# Minibinder substitutions against a YdhG-like domain-containing protein

The target is a YdhG-like domain-containing protein from Actinomycetota.

Target sequence: MGTIDDYLDRLGPEQRAPLQRVVDVARRIAPDAEEGTSYGMPALRLGGRPLIGITASAQHLSVFPFSPAVVEAVAPDLPGFSLSKGTIRFTAEQPVPDAVVERLVTLRRAELEG

Starting minibinder: GPPRFRRRLLRILRRALRHLPPSRYARVLRRVRRYIRRERRRARRPASKELLARLYIIATAVRGKSRDDQEVAIDIMIDLLEDAA

Predicted starting complex, target first:
């Protein structure tokens, strides 16, 4: 049982499901990524570097691609979402679309490999 | 104790972030100071210690890293501080 799996198991179903979906897409794109901790949060890591991280709070869910360039690249596909330079915030009612998750993970993986 | 830890945290944050434009880190420092004042007044314990420890971990991890990594760390710190508000 890994760090991400342990974290998700502690969440209620409303928070777990949309975060689990993000993690599932990320694992498809990067099957060799390992679970770990980055910046004090559960994360998938590739070659010892953070690929994506996730958190849940009382107000929202977050996915962290750890790259302002990746957030900027996908921002046009996320109208109405709360974004910062390194964070995409979402909710169970407005999840990040799977296609957008796939793109951000693909871009971040390319940064780590290139 | 706690006052010494908090003063140390502010110093470490300033050192870790001082190579960014002042506008990028001044907001983080203000929010950390406001949070510390509020927690001192409320006498909160487990949640405030966990947040401050996490900010310390982030600051330590980002020291010496690229400008882009420091920008990500700022965004994470702002998120954590807003969630605690």
């Amino acid at each position: 049982m890994g760090t991400i799996d342990d974290y998700l198991d502690r969440l209620g179903p409303e928070q777990r499901a949309p975060l689990q979906r993000v993690v599932d897409v990320a694992r498809r794109i990067a099957p060799d990524a390992e679970e770990g901790t980055s910046y004090g949060m559960p994360a998938l890591r590739l070659g010892g570097r953070p690929l994506i991280g996730i958190t849940a709070s009382a107000q929202h869910l977050s996915v962290f691609p750890f790259s302002p360039a990746v957030v900027e690249a996908v921002a046009p596909d996320l109208p109405g979402f709360s974004l910062s330079k390194g964070t995409i915030r979402f909710t169970a009612e407005q999840p990040v679309p799977d296609a957008v998750v796939e793109r951000l993970v693909t871009l971040r993986r390319a940064e780590l490999e290139g | 104790g706690p006052p010494r830890f908090r003063r140390r945290l502010l110093r470490i944050l300033r050192r870790a972030l001082r190579h960014l434009p002042p506008s990028r880190y001044a907001r983080v420092l203000r929010r950390v100071r406001r949070y510390i004042r509020r927690e001192r007044r409320r006498a909160r314990r487990p949640a405030s210690k966990e947040l401050l420890a996490r900010l310390y971990i982030i600051a330590t991890a980002v020291r010496g890293k690229s400008r882009d990594d420091q920008e990500v760390a700022i965004d994470i710190m702002i998120d954590l501080l807003e969630d605690a508000a």

Every structure and every effect on binding described here is a computational prediction, not a measurement.

## Trial 1: R54S + D83R

R54S + D83R is predicted to weaken binding relative to the starting design and is not kept. Originally, R54 on binder helix 3 lies against target loop residue G40 and hydrogen-bonds to its backbone, while D83 on helix 4 rests on target strand residues S57 and H60. The variant cannot be placed reliably, so its contacts are unknown, and either substitution could be responsible.

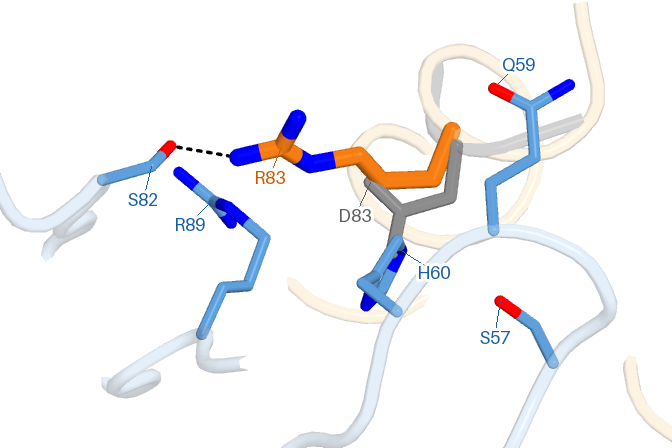
D83R near target S57, Q59 and H60, with the old binder overlaid on the new pose, the old side chain in gray, the new one in orange and target residues in blue. Here and below, any dashes link polar atoms that lie close in one sampled model; the discussion ignores those that don't recur across predictions.

## Trial 2: D79Q

D79Q is predicted to be advantageous and becomes the best design so far. On binder helix 4, D79 hydrogen-bonds to target T87 and forms a salt bridge with R89. Glutamine instead lies against target F64 and R89, hydrogen-bonding to the latter, and binder D75 picks up hydrogen bonds to target S84 and T87. The longer, neutral side chain may help by reaching the target's strands while leaving T87 available to D75.

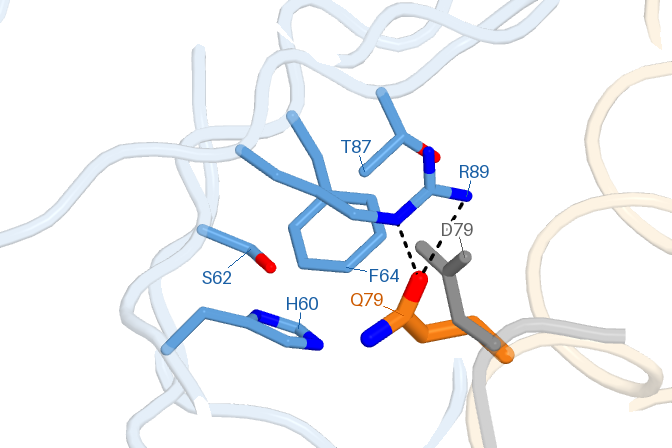
D79Q among target H60, S62, F64, T87 and R89.

## Trial 3: Q79L

Q79L underperforms in silico, so glutamine stays. Leucine is hydrophobic enough to suit target F64 but cannot replace the hydrogen bond to target R89. This suggests that the position needs a polar tip, although the modelled complex is too uncertain to confirm it.

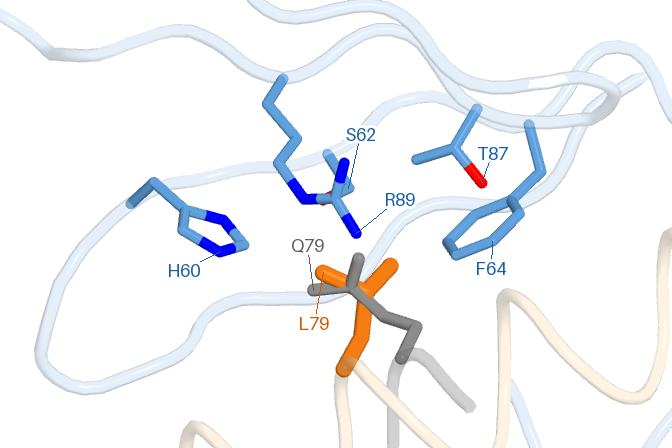
Q79L with target H60, S62, F64, T87 and R89.

## Trial 4: I76L

I76L gives a predicted loss and is dropped. I76, on binder helix 4, nestles among the target's hydrophobic Y39, M41, F64 and F66. Leucine has the same size but branches farther from the backbone, so this patch may be sensitive to shape. No dependable binding arrangement emerges to show where the leucine would sit.

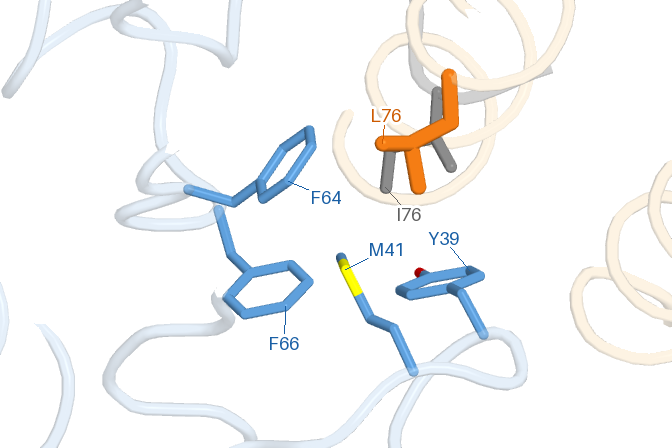
I76L beside target Y39, M41, F64 and F66.

## Trial 5: R6V

R6V is predicted to strengthen binding greatly and is carried forward with D79Q. Position 6 lies on binder helix 1, and neither side chain makes lasting contact with the target. Elsewhere, binder E71 comes to rest on target K85, and binder R24 no longer sits near that lysine's like charge. Binder Q79 loses its packing against target R89, and binder D83 a hydrogen bond to target H60.

Direct contacts do not explain the gain. Lower positive charge or a shift in the binder's helices might ease its approach to K85.

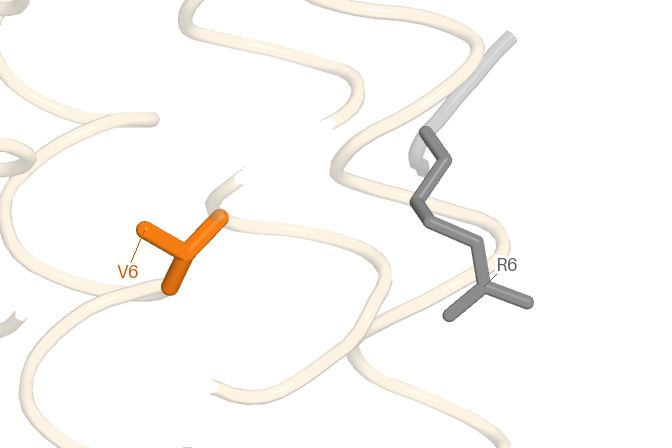
R6V with the old binder overlaid on the new pose and no target residue near enough to draw.

## Trial 6: I58M

The I58M variant is expected to be a much weaker binder and is set aside. Both isoleucine and methionine at this helix 3 position touch target loop residue Y39, so the contacts offer no clear cause. A longer, more flexible side chain may fit less well beside the ring.

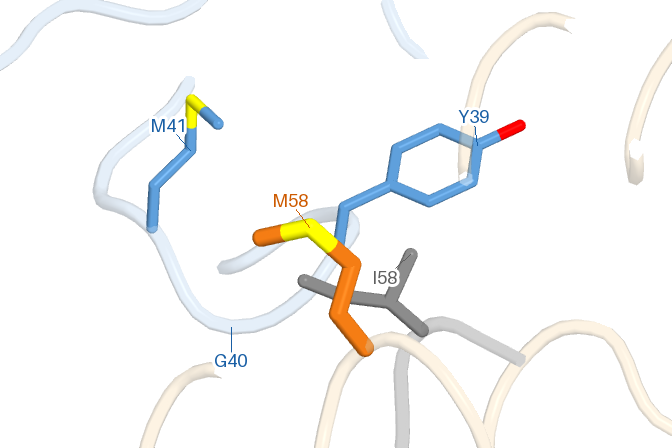
I58M next to target Y39, G40 and M41.

## Trial 7: R54I + Q79E

R54I + Q79E is predicted to be highly damaging and is not adopted. In the best design so far, R54 only grazes target G40, whereas Q79 lies against target H60 and F64 and hydrogen-bonds to S62 and R89. Glutamate preserves glutamine's shape but adds a charge and removes a hydrogen-bond donor, which may suit this site poorly. The variant's placement is unreliable, however, and R54I could also contribute.

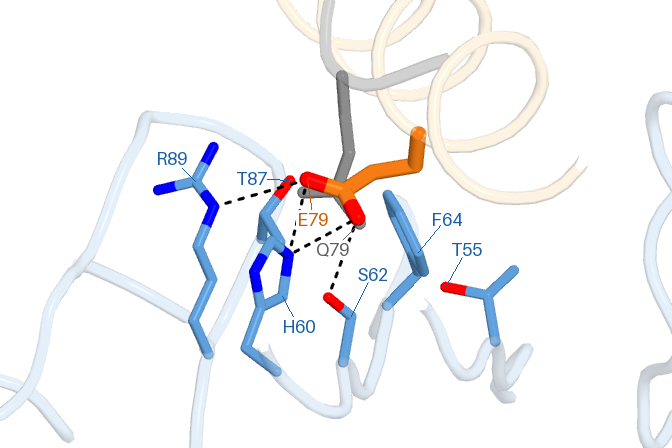
Q79E surrounded by target T55, H60, S62, F64, T87 and R89.

## Trial 8: D83L

D83L brings a large predicted loss, and aspartate is retained. Near the end of binder helix 4, D83 lightly brushes target S57, Q59 and H60, while leucine settles against S57. These neighbors are polar, so a hydrophobic side chain is plausibly a poor match. Losing a negative charge may matter too.

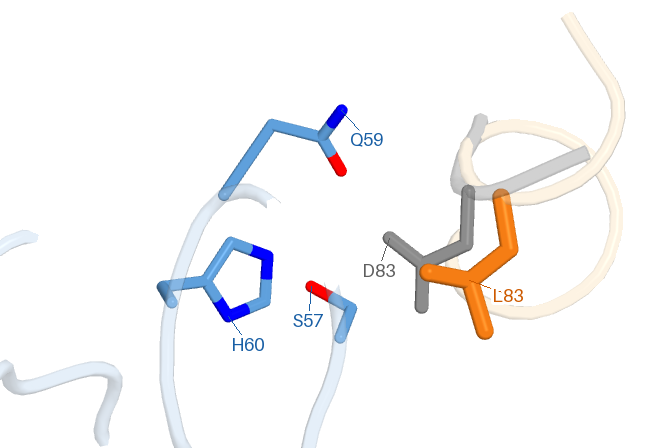
D83L facing target S57, Q59 and H60.

## Trial 9: D68I + D83T

D68I + D83T underperforms by a wide margin in silico and is discarded. The binder's aspartates make only glancing contacts, whereas I68 rests on target P68 and T83 on target S57. Binder E82 gains a salt bridge with target R89, but binder D75 loses its packing against target S84 and K85. Disturbing that loop may outweigh the new contacts, though neither substitution is tested alone.

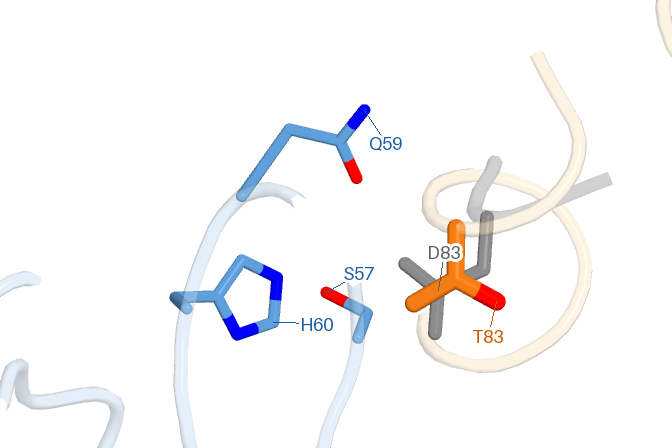
D83T alongside target S57, Q59 and H60.

## Trial 10: D75N + I76F

D75N + I76F is predicted to weaken binding sharply, and neither change is kept. Binder D75 grips a target loop through hydrogen bonds to S84, T87 and the backbone of G86, while N75 merely skims target R89. Binder F76 touches target M41 and T55, giving up isoleucine's contacts with Y39, F64 and F66.

Binder D69 also gains a hydrogen bond to target Y39, while binder Q79 loses its bond to R89. Such widespread changes suggest that helix 4 shifts, perhaps because of the bulky ring, the missing charge or both.

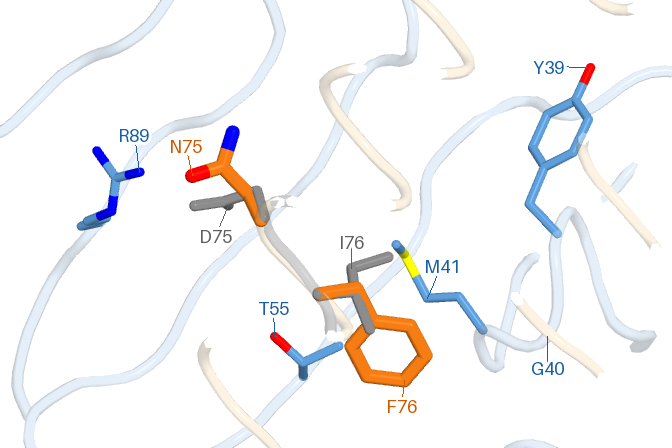
D75N + I76F near target Y39, G40, M41, T55 and R89, with the old binder overlaid on the new pose.

## Trial 11: V62F + D69Y

With V62F + D69Y, the design is expected to be a far weaker binder, so the pair is dropped. On helix 3, F62 keeps valine's contact with target Y39, and on helix 4, Y69 meets target P68 where aspartate had brushed Y39. Binder I57 and A61 also reach Y39, but binder V72 leaves target F66 and binder D75 stops packing against S84 and K85. The added rings may favor helix 3 contacts at the expense of helix 4.

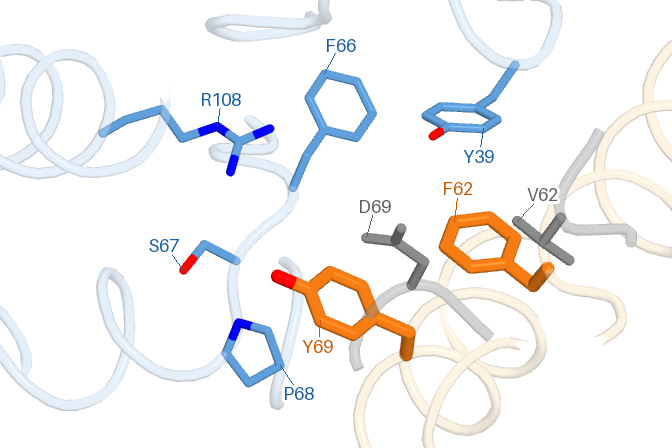
V62F + D69Y with target Y39, F66, S67, P68 and R108.

## Trial 12: V62Y + I76F

V62Y + I76F produces a large predicted loss and is not carried forward. Binder Y62 still touches target Y39. Binder F76 keeps target M41 and F64 but loses Y39 and F66, and binder D75 no longer leans on target K85. As in trial 10, phenylalanine reaches less of the hydrophobic patch than isoleucine does. That suggests a poor fit, although both trials include a second substitution.

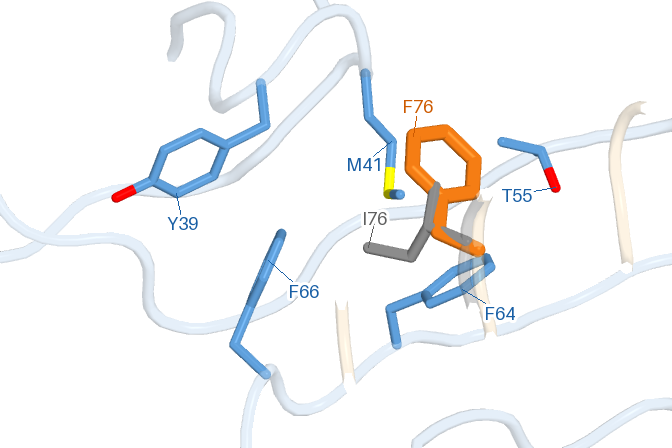
I76F among target Y39, M41, T55, F64 and F66.

## Trial 13: Q79D

Q79D, a return to the starting residue, is predicted to be damaging, and Q79 stays. Aspartate recovers its contact with target T87 and its salt bridge with R89, but lacks glutamine's contacts with H60, S62 and F64. Binder E71, V72 and D75 also lose some packing. In agreement with trial 2, glutamine's reach and hydrogen bonding appear more useful here than a charge pair.

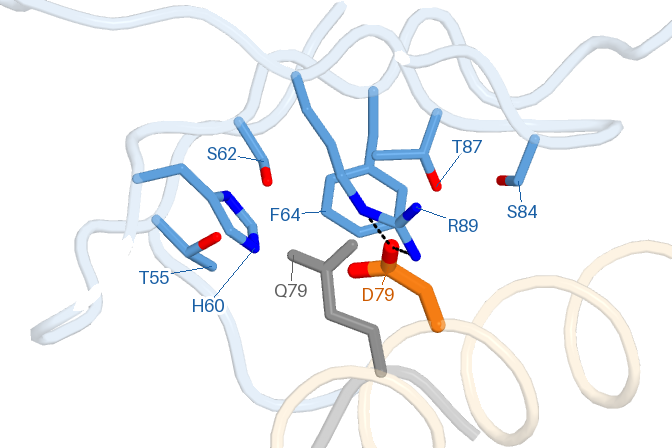
Q79D near target H60, S62, F64, T87 and R89.

## Trial 14: I76Q

I76Q is predicted to weaken binding substantially, so isoleucine remains. Glutamine touches target M41 and F64 and hydrogen-bonds to the backbone of Y39, but it loses the packing against Y39 and F66. Binder D75 also loosens against target S84 and K85. The new hydrogen bond probably cannot repay the cost of moving a polar amide from water into a hydrophobic patch.

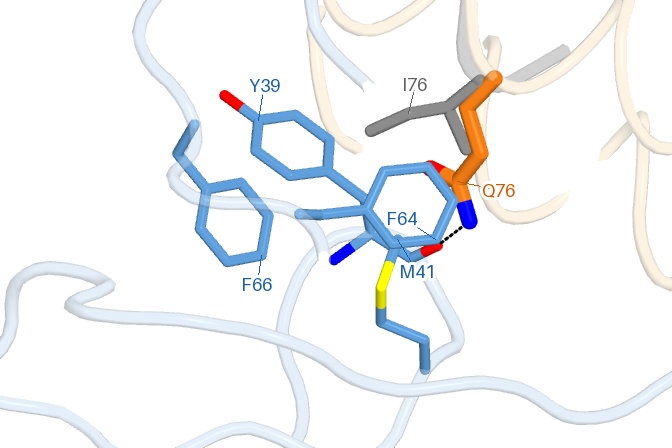
I76Q against target Y39, M41, F64 and F66.

## Trial 15: E71K

E71K is predicted to be severely damaging and is rejected. On binder helix 4, E71 lies along target K85, and the replacement lysine stays there, bringing positive charges together. The hydrogen bonds from binder D75 to target T87 and from binder Q79 to target R89 also disappear. Repulsion is the likely cause, with effects that seem to spread along the helix.

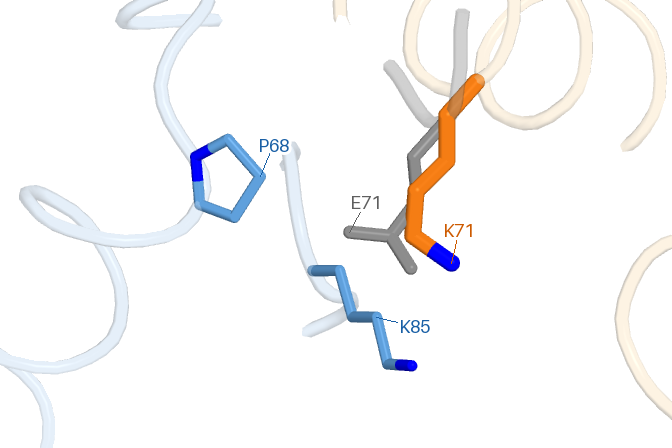
E71K beside target P68 and K85.

## Trial 16: I58V + D68T

I58V + D68T gives a large predicted gain, and both join the best design so far. The smaller V58 preserves contact with target Y39, while T68 sits against target P68, which aspartate hardly reached. Binder D83 regains its hydrogen bond to target H60.

Compact side chains may let both helices seat more comfortably, but the credit cannot be divided between the substitutions. Contact with P68 is no guarantee either, since isoleucine also makes it in trial 9.

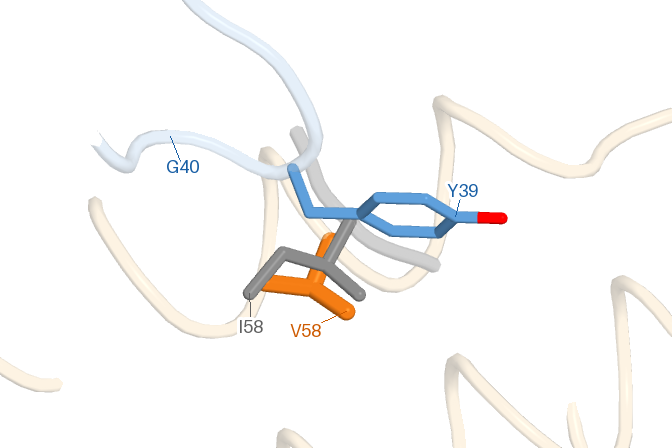
I58V next to target Y39 and G40.

## Trial 17: A73L

A73L underperforms markedly in silico against the updated design, and alanine is kept. Either residue at this helix 4 position touches target Y39. With leucine, however, binder V62 loses Y39, and binder D75 and Q79 lose packing against target S84 and H60, respectively. The larger side chain may act as a wedge that holds its neighbors off the target.

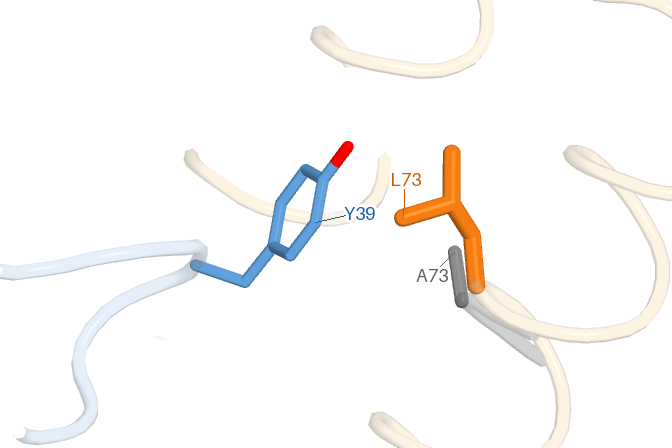
A73L beside target Y39.

## Trial 18: V72F

The V72F variant is expected to be a much weaker binder and is not retained. On helix 4, V72 fits against target F66 and P68. Phenylalanine leaves P68 and spreads across target Y39, F64, F66 and G86, while binder I76 loses F66 and binder T68 loses P68. The ring seems to win its contacts by displacing residues that already fit well.

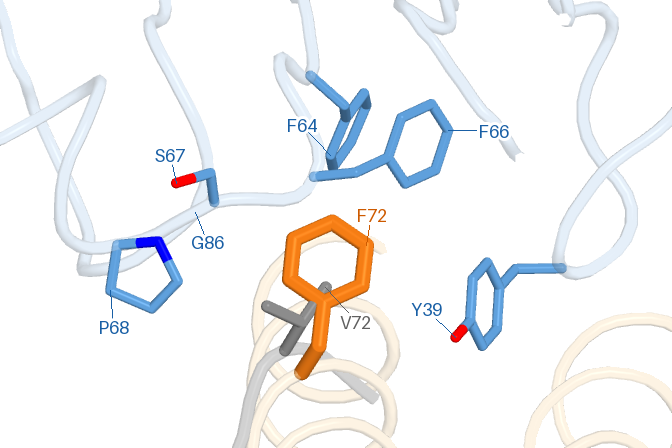
V72F among target Y39, F64, F66, S67, P68 and G86.

## Trial 19: V62L + V72Y

V62L + V72Y is predicted to be strongly damaging, leaving the best design so far unchanged. Binder L62 maintains contact with target Y39, and binder Y72 keeps target F66 and P68 while adding a hydrogen bond to the F66 backbone. However, binder T68 parts from P68, and binder D75 loses its packing against target S84 and its hydrogen bond to T87. Extra bulk at either position may be unseating the helix.

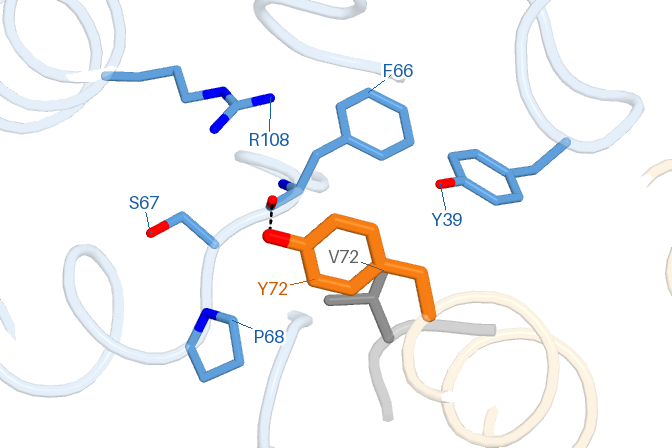
V72Y with target Y39, F66, S67, P68 and R108.

## Final design: R6V + I58V + D68T + D79Q

The best design overall comes from trial 16. Its interface is modelled with confidence, and it is expected to be a much stronger binder than the starting design.

Final sequence: GPPRFVRRLLRILRRALRHLPPSRYARVLRRVRRYIRRERRRARRPASKELLARLYIVATAVRGKSRTDQEVAIDIMIQLLEDAA

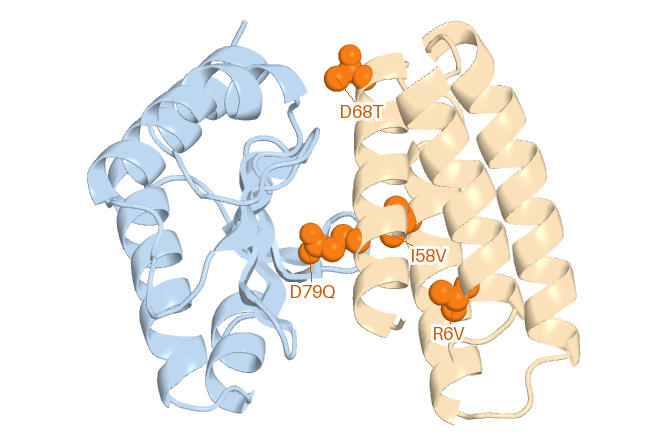
The whole final complex, with the target in pale blue, the binder in pale orange and the side chains changed by R6V + I58V + D68T + D79Q as orange spheres.

## What the predictions favor

The predictions favor an interface carried by binder helix 4, with compact hydrophobic side chains at its center. Isoleucine at 76 suits the target patch of Y39, M41, F64 and F66, and valine at 72 suits target F66 and P68. Binder A73, joined by V58 and V62 from helix 3, lines target Y39, while binder T68 meets target P68.

Around this center, the preferred binder residues are polar: glutamate at 71 for a salt bridge with target K85, aspartate at 75 for the target loop from S84 to T87, glutamine at 79 for hydrogen bonds to target S62 and R89, and aspartate at 83 for target S57 and H60. Away from the interface, valine is favored over arginine at binder position 6.

The predictions argue against larger side chains at binder positions 58, 72 and 73, a polar or differently branched residue at 76, positive charge at 71, and leucine at 79 or 83. Bulk at 62 also looks unfavorable, though it is tested only in pairs. An added contact is not enough by itself: the salt bridge from binder E82 to target R89 is gained only in variants predicted to bind more weakly. The favored designs fit the hydrophobic patch without crowding it and keep binder D75 seated on the target's loop.